User: The target is an AIM24 family protein: MMDQHMVSGHAPTPPTARMENHGPTMAKIAMRTGAELLARTGSMVAYEGFIQYESNPAALRRVASQWLSGESVPLMRCHGDGILYLADYGANVVCVPLNDENLSVNATNVLAFDAHLTWGVQRVKGMAKFAGQGLFNFGISGTGWVAVTSRGVPVVIDCARDGEIFVDPDALVAWSTGLEMKGRRSFKASSLIGRGSGEAYQLGFSGEGFVVVQPSEDSTERLTEQQQPS

The starting binder is a nanobody, numbered sequentially along its chain: AVQLQASGGGFVQPGGSLRLSCAASGFLFFGDVMGWFRQAPGKEREFVSYITGMDRRTYYEDSVKGRFTISRDNSKNTVYLQMNSLRAEDTATYYCAALAFPSEPPSDYAYWGQGTQVTVSS

Folding the sequences together gives this model.
Amino acid sequence: MMDQHMVSGHAPTPPTARMENHGPTMAKIAMRTGAELLARTGSMVAYEGFIQYESNPAALRRVASQWLSGESVPLMRCHGDGILYLADYGANVVCVPLNDENLSVNATNVLAFDAHLTWGVQRVKGMAKFAGQGLFNFGISGTGWVAVTSRGVPVVIDCARDGEIFVDPDALVAWSTGLEMKGRRSFKASSLIGRGSGEAYQLGFSGEGFVVVQPSEDSTERLTEQQQPS
Amino acid sequence: AVQLQASGGGFVQPGGSLRLSCAASGFLFFGDVMGWFRQAPGKEREFVSYITGMDRRTYYEDSVKGRFTISRDNSKNTVYLQMNSLRAEDTATYYCAALAFPSEPPSDYAYWGQGTQVTVSS
Repeated sequence: MMDQHMVSGHAPTPPTARMENHGPTMAKIAMRTGAELLARTGSMVAYEGFIQYESNPAALRRVASQWLSGESVPLMRCHGDGILYLADYGANVVCVPLNDENLSVNATNVLAFDAHLTWGVQRVKGMAKFAGQGLFNFGISGTGWVAVTSRGVPVVIDCARDGEIFVDPDALVAWSTGLEMKGRRSFKASSLIGRGSGEAYQLGFSGEGFVVVQPSEDSTERLTEQQQPS
Repeated sequence: AVQLQASGGGFVQPGGSLRLSCAASGFLFFGDVMGWFRQAPGKEREFVSYITGMDRRTYYEDSVKGRFTISRDNSKNTVYLQMNSLRAEDTATYYCAALAFPSEPPSDYAYWGQGTQVTVSS
């Protein structure tokens, strides 16, 4: 009855028509026939028109299993002709265009991206002890749209060629793919007068590029140290 | 809504220099391709230069190559055009804009603000 056999011979997927903010905490994505979007399952707030999606498709389940157990964020494939509204529980959303470019994103901050982009998720070697269960680099490249999330208004920090940036692993959202990343142990300063000692874990970035950080604070660790005498 | 505003124009003698700025608001523009354009009286708006957002690749129209330098500071959401060795034919209103849709090469720009006048005369 329908022309399902004709779908199997279709040309490569085109990009989505447009991805933009609808307020600070929502992505508005204009879908057109033939375009496909990969989005975090559960992120859809609303849609207009004819939108179809498949949650946890078998092919995408293999990709999601590369993320940490208990943190698996399954992806859904969205397509159709209409408008999608995506969000992540009030987090800020940033819609990022790529123009034959690369971006590295903390896998936990990925909201959605054009399915035709080249992408993959890899554990960053040697970072498991610095970033809890490890740091997963969601690498994405090509020409198209990526939406990322941020807890709070994100901050971009530029790094000069001979500069270095140190960030709390919990604050990392995205970074220039070409930066060199190394884990660091450092002494944690107390908010009290006197010598502080103890291990803290930081991520060091060097080279020319930028790092995007979120104010990841409800950071009770940083704001409440003045309230913990011993 | 975010708008782009060009500034830094003025009067300058041939051989002089000016630095234009294009301020943008919001995080949305740290990764956007940004372009400079100019329009002389009675002529069509012409492309001058662009810079990509992520890897900061630059491209210059032939008549300005070697004299103009585009740069960006993503922490300030600002793009710059350093114009050196200015000539009379560089006299124009200069505009900045962001690429409307990802494309390679970049071709369709939007979010045009008001321009800034550059006048090069002896």

None of these binders has been made or tested, so all structures and binding effects are predictions.

What happens on changing the binder's serine 103 to threonine?

Model: Ser103, in CDR3, makes a backbone hydrogen bond to target Asn99. The mutant performs about the same in silico. Threonine keeps that bond, and its extra methyl group seems to add little. The starting design remains the baseline.

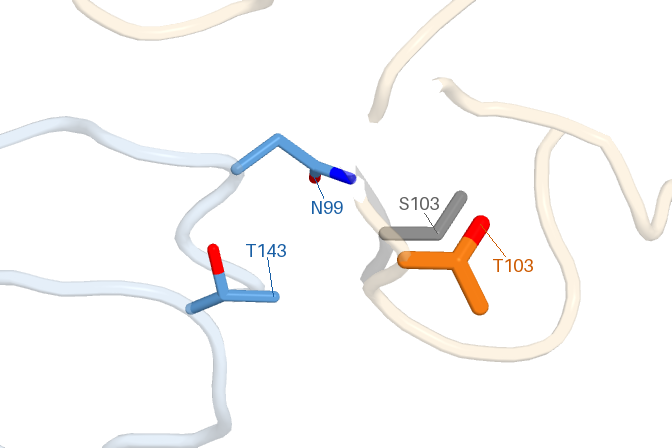
Serine 103 to threonine, with the old side chain gray, the new one orange, and target Asn99 and Thr143 blue. The close-ups each come from a single predicted structure, whose polar contacts are dashed; only those that persist from model to model count as bonds in the text.

User: What about phenylalanine 27 to aspartate with tyrosine 111 to tryptophan?

Model: Phe27 in CDR1 rests against target Pro154, and Tyr111 in CDR3 hydrogen-bonds to target Arg18. This mutant is a far poorer predicted binder, and the model cannot place it reliably. Losing a nonpolar contact or a bonding hydroxyl could be responsible, but the two effects cannot be separated.

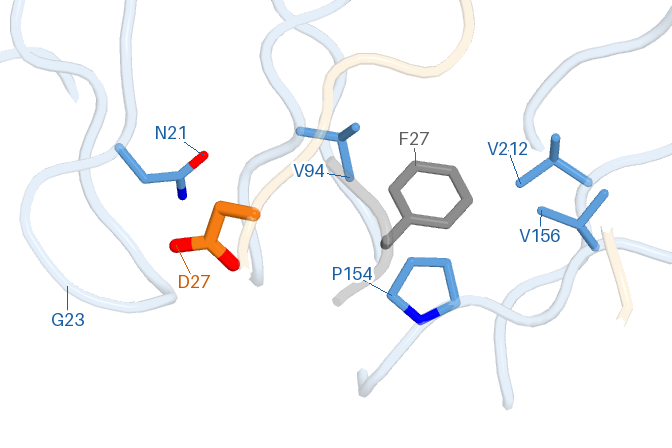
Phenylalanine 27 to aspartate, laid onto the earlier pose, near target Val94, Pro154 and Val156.

User: And alanine 100 to phenylalanine?

Model: Ala100 in CDR3 only grazes target Arg18 and Trp145. The change is predicted to destabilize the complex. The new ring meets Trp145, but the binder shifts. Despite some gains elsewhere, its Val33 loses target Asn99, and its Pro102 loses target Pro97 and Gly144. A large side chain here probably displaces its neighbors.

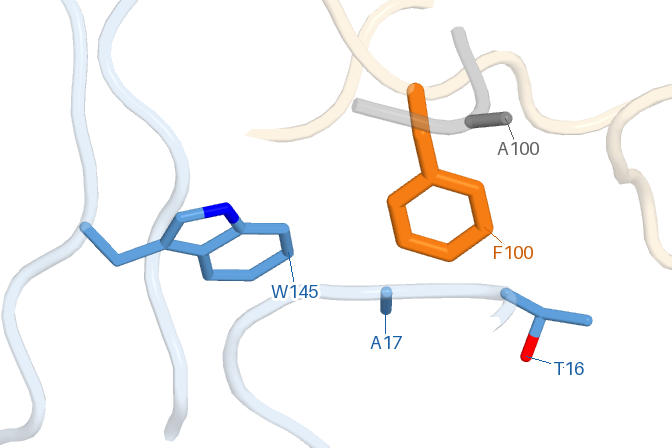
Alanine 100 to phenylalanine, beside target Thr16, Ala17 and Trp145.

User: How does phenylalanine 30 to leucine fare?

Model: Phe30 in CDR1 sits on a hydrophobic patch of target Val96, Val156, Phe210 and Val212. The mutant outperforms the baseline in silico and replaces it. Leucine keeps all but Val96, and the binder shifts so that Ala100 meets target Pro97 and Trp145 and forms a backbone hydrogen bond to target Asn99. Some other contacts lapse, but the smaller nonpolar side chain may let the loops settle more favorably.

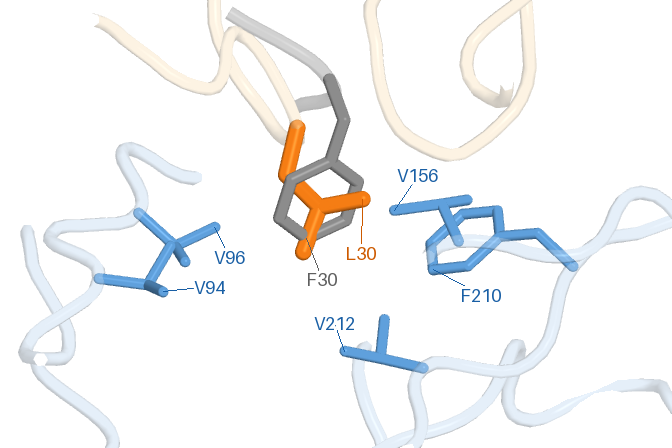
Phenylalanine 30 to leucine, among target Val96, Val156, Phe210 and Val212.

User: What about aspartate 32 to tyrosine?

Model: Asp32 in CDR1 lies against target Pro97. The change is predicted to stabilize the complex and joins the baseline. Tyrosine keeps Pro97 and also reaches target Trp145, although binder Thr52 loses its hydrogen bond to target Glu101. An aromatic ring likely suits this largely nonpolar surface better than a carboxylate, which is costly to take out of water.

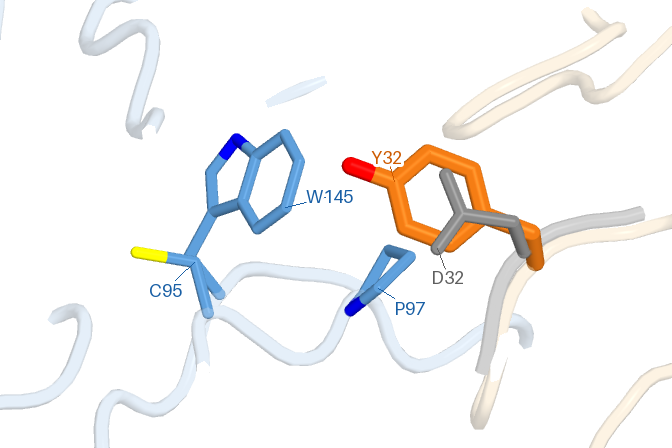
Aspartate 32 to tyrosine, beside target Cys95, Pro97 and Trp145.

User: And leucine 28 to lysine with tyrosine 50 to serine?

Model: Leu28 in CDR1 contacts target Val94 and Val156, while Tyr50 in CDR2 contacts target Met6. By the model, this mutant is much less likely to bind, and no dependable pose emerges. A charge among the valines and the loss of a ring against methionine are both plausible causes.

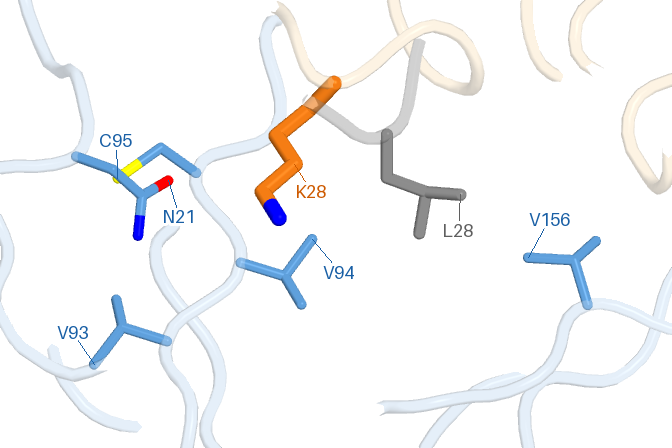
Leucine 28 to lysine, near target Val94, Cys95 and Val156.

User: What does phenylalanine 29 to isoleucine do?

Model: Phe29 in CDR1 has no consistent contact with the target. Predicted binding is essentially unchanged, so the baseline stays. Isoleucine finds no partner either, which probably explains why the swap matters little despite a few altered contacts elsewhere.

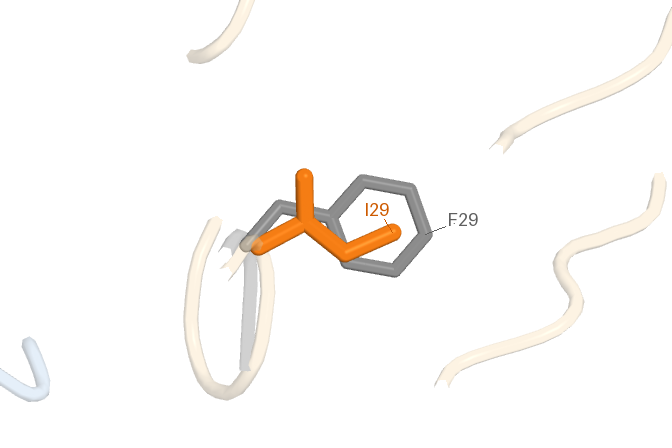
Phenylalanine 29 to isoleucine, with no target residue close enough to draw.

User: How about methionine 54 to isoleucine with aspartate 108 to glutamate?

Model: Met54 in CDR2 touches target Leu98, Glu101, Leu103 and Phe210, with a backbone hydrogen bond to Glu101. Asp108 in CDR3 just brushes target Arg18. The mutant is a better predicted binder, and both changes enter the baseline.

Ile54 keeps everything except Leu103, while Glu108 has no lasting target contact. Binder Thr52 and Arg57 regain hydrogen bonds to target Glu101 and the backbone of target Asp100, respectively, and binder Tyr59 meets target Met6. The more rigid isoleucine may seat CDR2 better, but neither change can be credited alone.

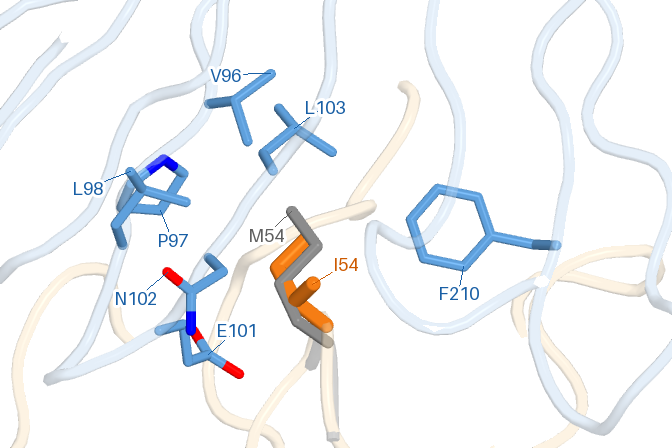
Methionine 54 to isoleucine, among target Leu98, Glu101, Leu103 and Phe210.

User: And isoleucine 54 to arginine?

Model: Ile54 nestles against target Leu98, Glu101 and Phe210. The change is predicted to destabilize the complex severely. Arginine hardly reaches Glu101, the binder shifts, and its Thr52 and Asp55 lose their hydrogen bonds to that glutamate. Despite the nearby negative charge, this mostly hydrophobic site seems ill suited to a long, positive side chain.

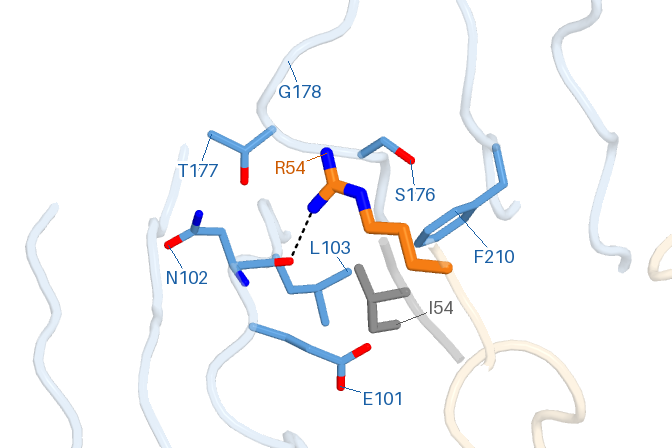
Isoleucine 54 to arginine, near target Glu101, Leu103 and Phe210.

User: What about glycine 31 to isoleucine with isoleucine 54 to asparagine?

Model: Gly31 in CDR1 skims target Val96, Pro97, Asn99 and Glu101, and Ile54 holds the site just described. The mutant underperforms by a wide margin in silico, with no trustworthy placement. There may be no room for a side chain at position 31, or asparagine may be too polar at 54, or both.

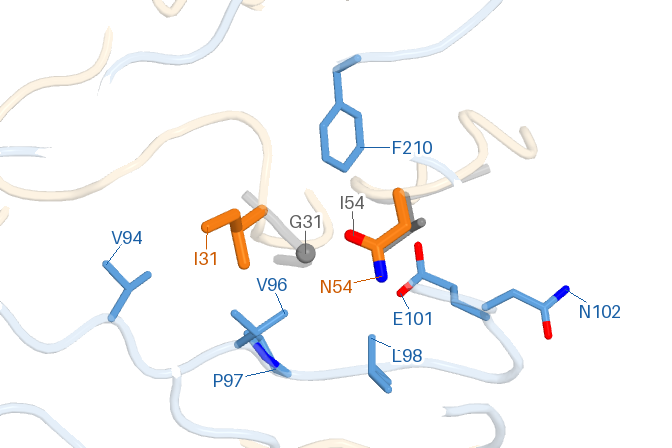
Glycine 31 to isoleucine and isoleucine 54 to asparagine, near target Val96, Leu98, Glu101 and Phe210.

User: How does aspartate 55 to proline fare?

Model: Asp55 in CDR2 touches target Glu101 and makes a backbone hydrogen bond to it, despite their like charges. The mutant is a much poorer predicted binder. It adopts a different pose, with proline against target Leu98, Glu101 and Phe210 and the hydrogen bond gone. Proline lacks a backbone NH and restricts loop shape, which likely outweighs any relief from repulsion.

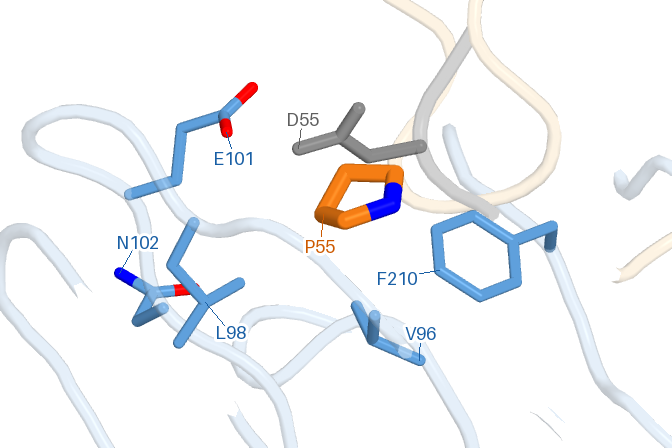
Aspartate 55 to proline, with the old binder laid onto the new pose, near target Leu98, Glu101 and Phe210.

User: And tyrosine 59 to tryptophan?

Model: Tyr59 in CDR2 leans on target Met6. By the model, the mutant is about equally likely to bind, so tyrosine stays. Tryptophan keeps that contact, while binder Ile54 loses target Leu98. Either ring appears sufficient here.

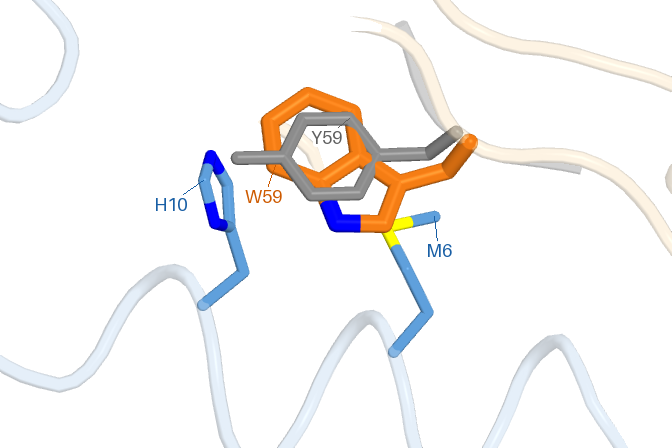
Tyrosine 59 to tryptophan, beside target Met6 and His10.

User: What does proline 102 to valine do?

Model: In the current baseline, Pro102 in CDR3 makes only glancing contact with target Met6, Ala11 and Asn99. The change is predicted to be neutral and is not kept. Valine adds a backbone hydrogen bond to Asn99, and the contacts do not explain why this brings no benefit.

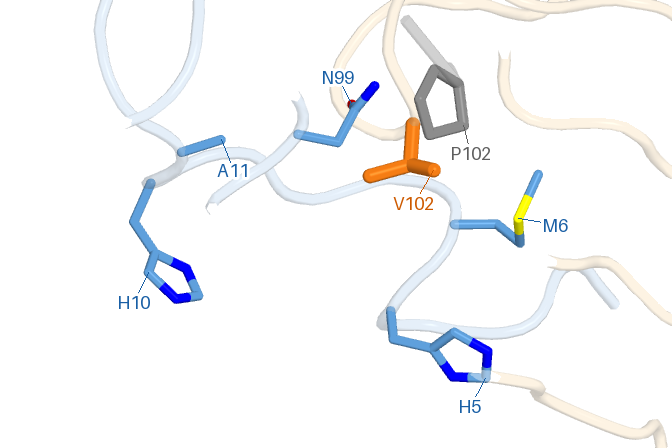
Proline 102 to valine, near target Met6, Ala11 and Asn99.

User: How about tyrosine 32 to glutamate with valine 33 to isoleucine?

Model: In CDR1, Tyr32 covers target Pro97 and Trp145, and Val33 touches target Asn99. The mutant underperforms the baseline in silico. Ile33 keeps Asn99, but Glu32 retains only Pro97, and the pose shifts, drawing binder Phe47 and Tyr50 off target Met2 and Tyr50 off target Met6. This fits the earlier preference for a ring over an acid at 32, though Ile33 may contribute.

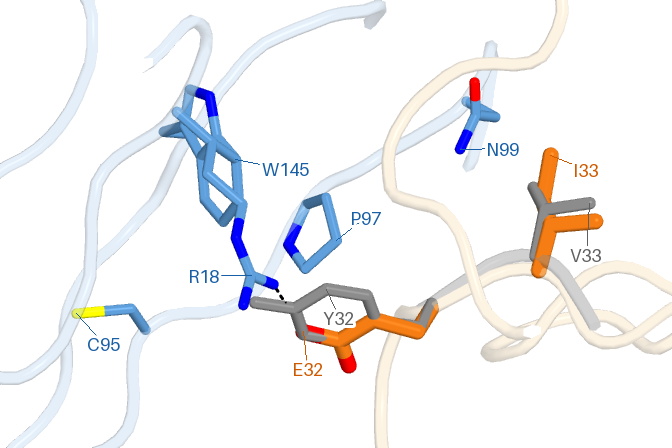
Tyrosine 32 to glutamate and valine 33 to isoleucine, near target Pro97, Asn99 and Trp145.

User: And phenylalanine 101 to valine?

Model: Phe101 in CDR3 spans target Pro14, Pro97, Thr143, Gly144 and Trp145. The model makes this mutant less likely to bind. Valine contacts only target Asn99, and as the binder shifts, its Tyr59 and Tyr109 leave target Met6 and Arg18. Valine is probably too small to cover the ring's surface.

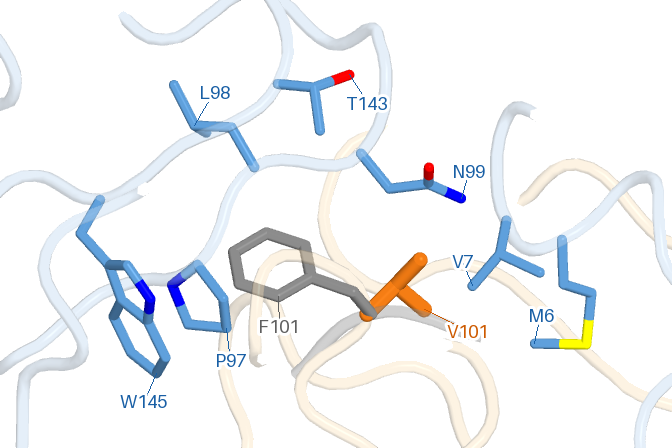
Phenylalanine 101 to valine, near target Pro97, Asn99, Thr143 and Trp145.

User: What about serine 103 to tryptophan?

Model: Ser103 in CDR3 now only brushes target Met2. The mutant is level with the baseline in silico, so serine stays. Tryptophan reaches target Thr143, and gains elsewhere include a salt bridge from binder Glu104 to target Arg18. These added contacts leave the tie unexplained, though together with threonine it suggests a tolerant position.

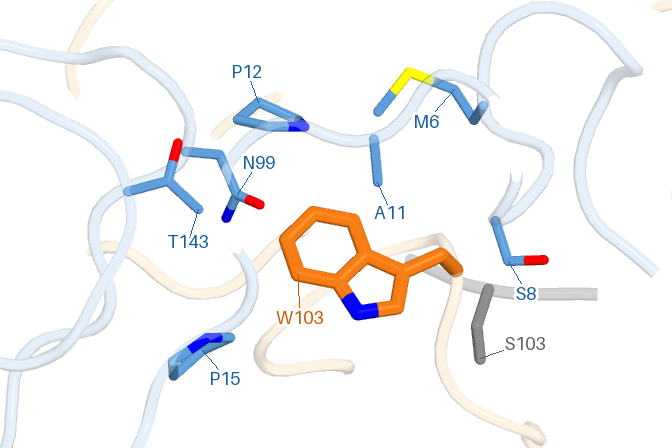
Serine 103 to tryptophan, near target Met6, Asn99 and Thr143.

User: Which design is best overall?

Model: It is the current baseline: AVQLQASGGGFVQPGGSLRLSCAASGFLFLGYVMGWFRQAPGKEREFVSYITGIDRRTYYEDSVKGRFTISRDNSKNTVYLQMNSLRAEDTATYYCAALAFPSEPPSEYAYWGQGTQVTVSS

It carries phenylalanine 30 to leucine, aspartate 32 to tyrosine, methionine 54 to isoleucine and aspartate 108 to glutamate. It is a far better predicted binder than the start, with a confidently modelled interface.

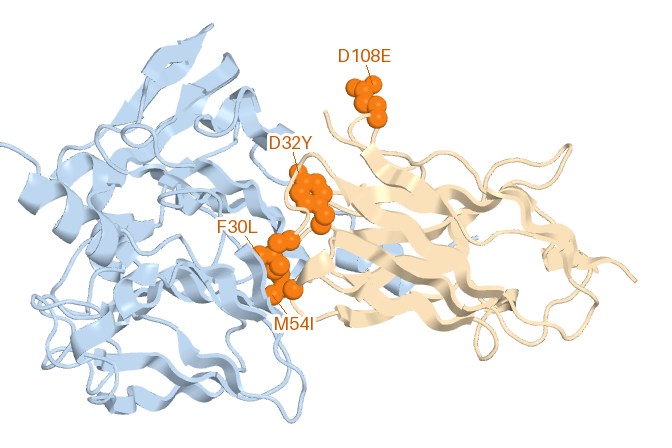
The whole final complex, with the target pale blue, the binder pale orange and the side chains that differ from the start as orange spheres.

User: What does this target want from a binder?

Model: The predictions favor nonpolar side chains sized to the target's strands. Aliphatic ones suit its hydrophobic patch, with binder Leu28 on target Val94 and Val156, Leu30 on target Phe210, and Ile54 on target Leu98 and Phe210. Target Pro97 and Trp145 favor the binder's aromatic Tyr32 and Phe101 alongside a small Ala100.

Polar contacts complete the modelled interface. Binder Thr52, Ile54, Asp55, Arg57 and Ala100 hydrogen-bond to the target stretch from Asn99 to Glu101, often through backbone atoms, and binder Arg56 forms a salt bridge with target Asp158. The binder's aromatic Phe47, Tyr50 and Tyr59 also gather around target Met6.

The predictions argue against arginine at binder position 54, an acid at 32, proline at 55, bulk at 100 and a small residue at 101. Paired changes suggest, less certainly, avoiding charge at 27 or 28 and keeping Gly31, Tyr50 and Tyr111. Positions 29, 59, 102 and 103 tolerate the changes tried, but extra contacts alone do not ensure better predicted binding.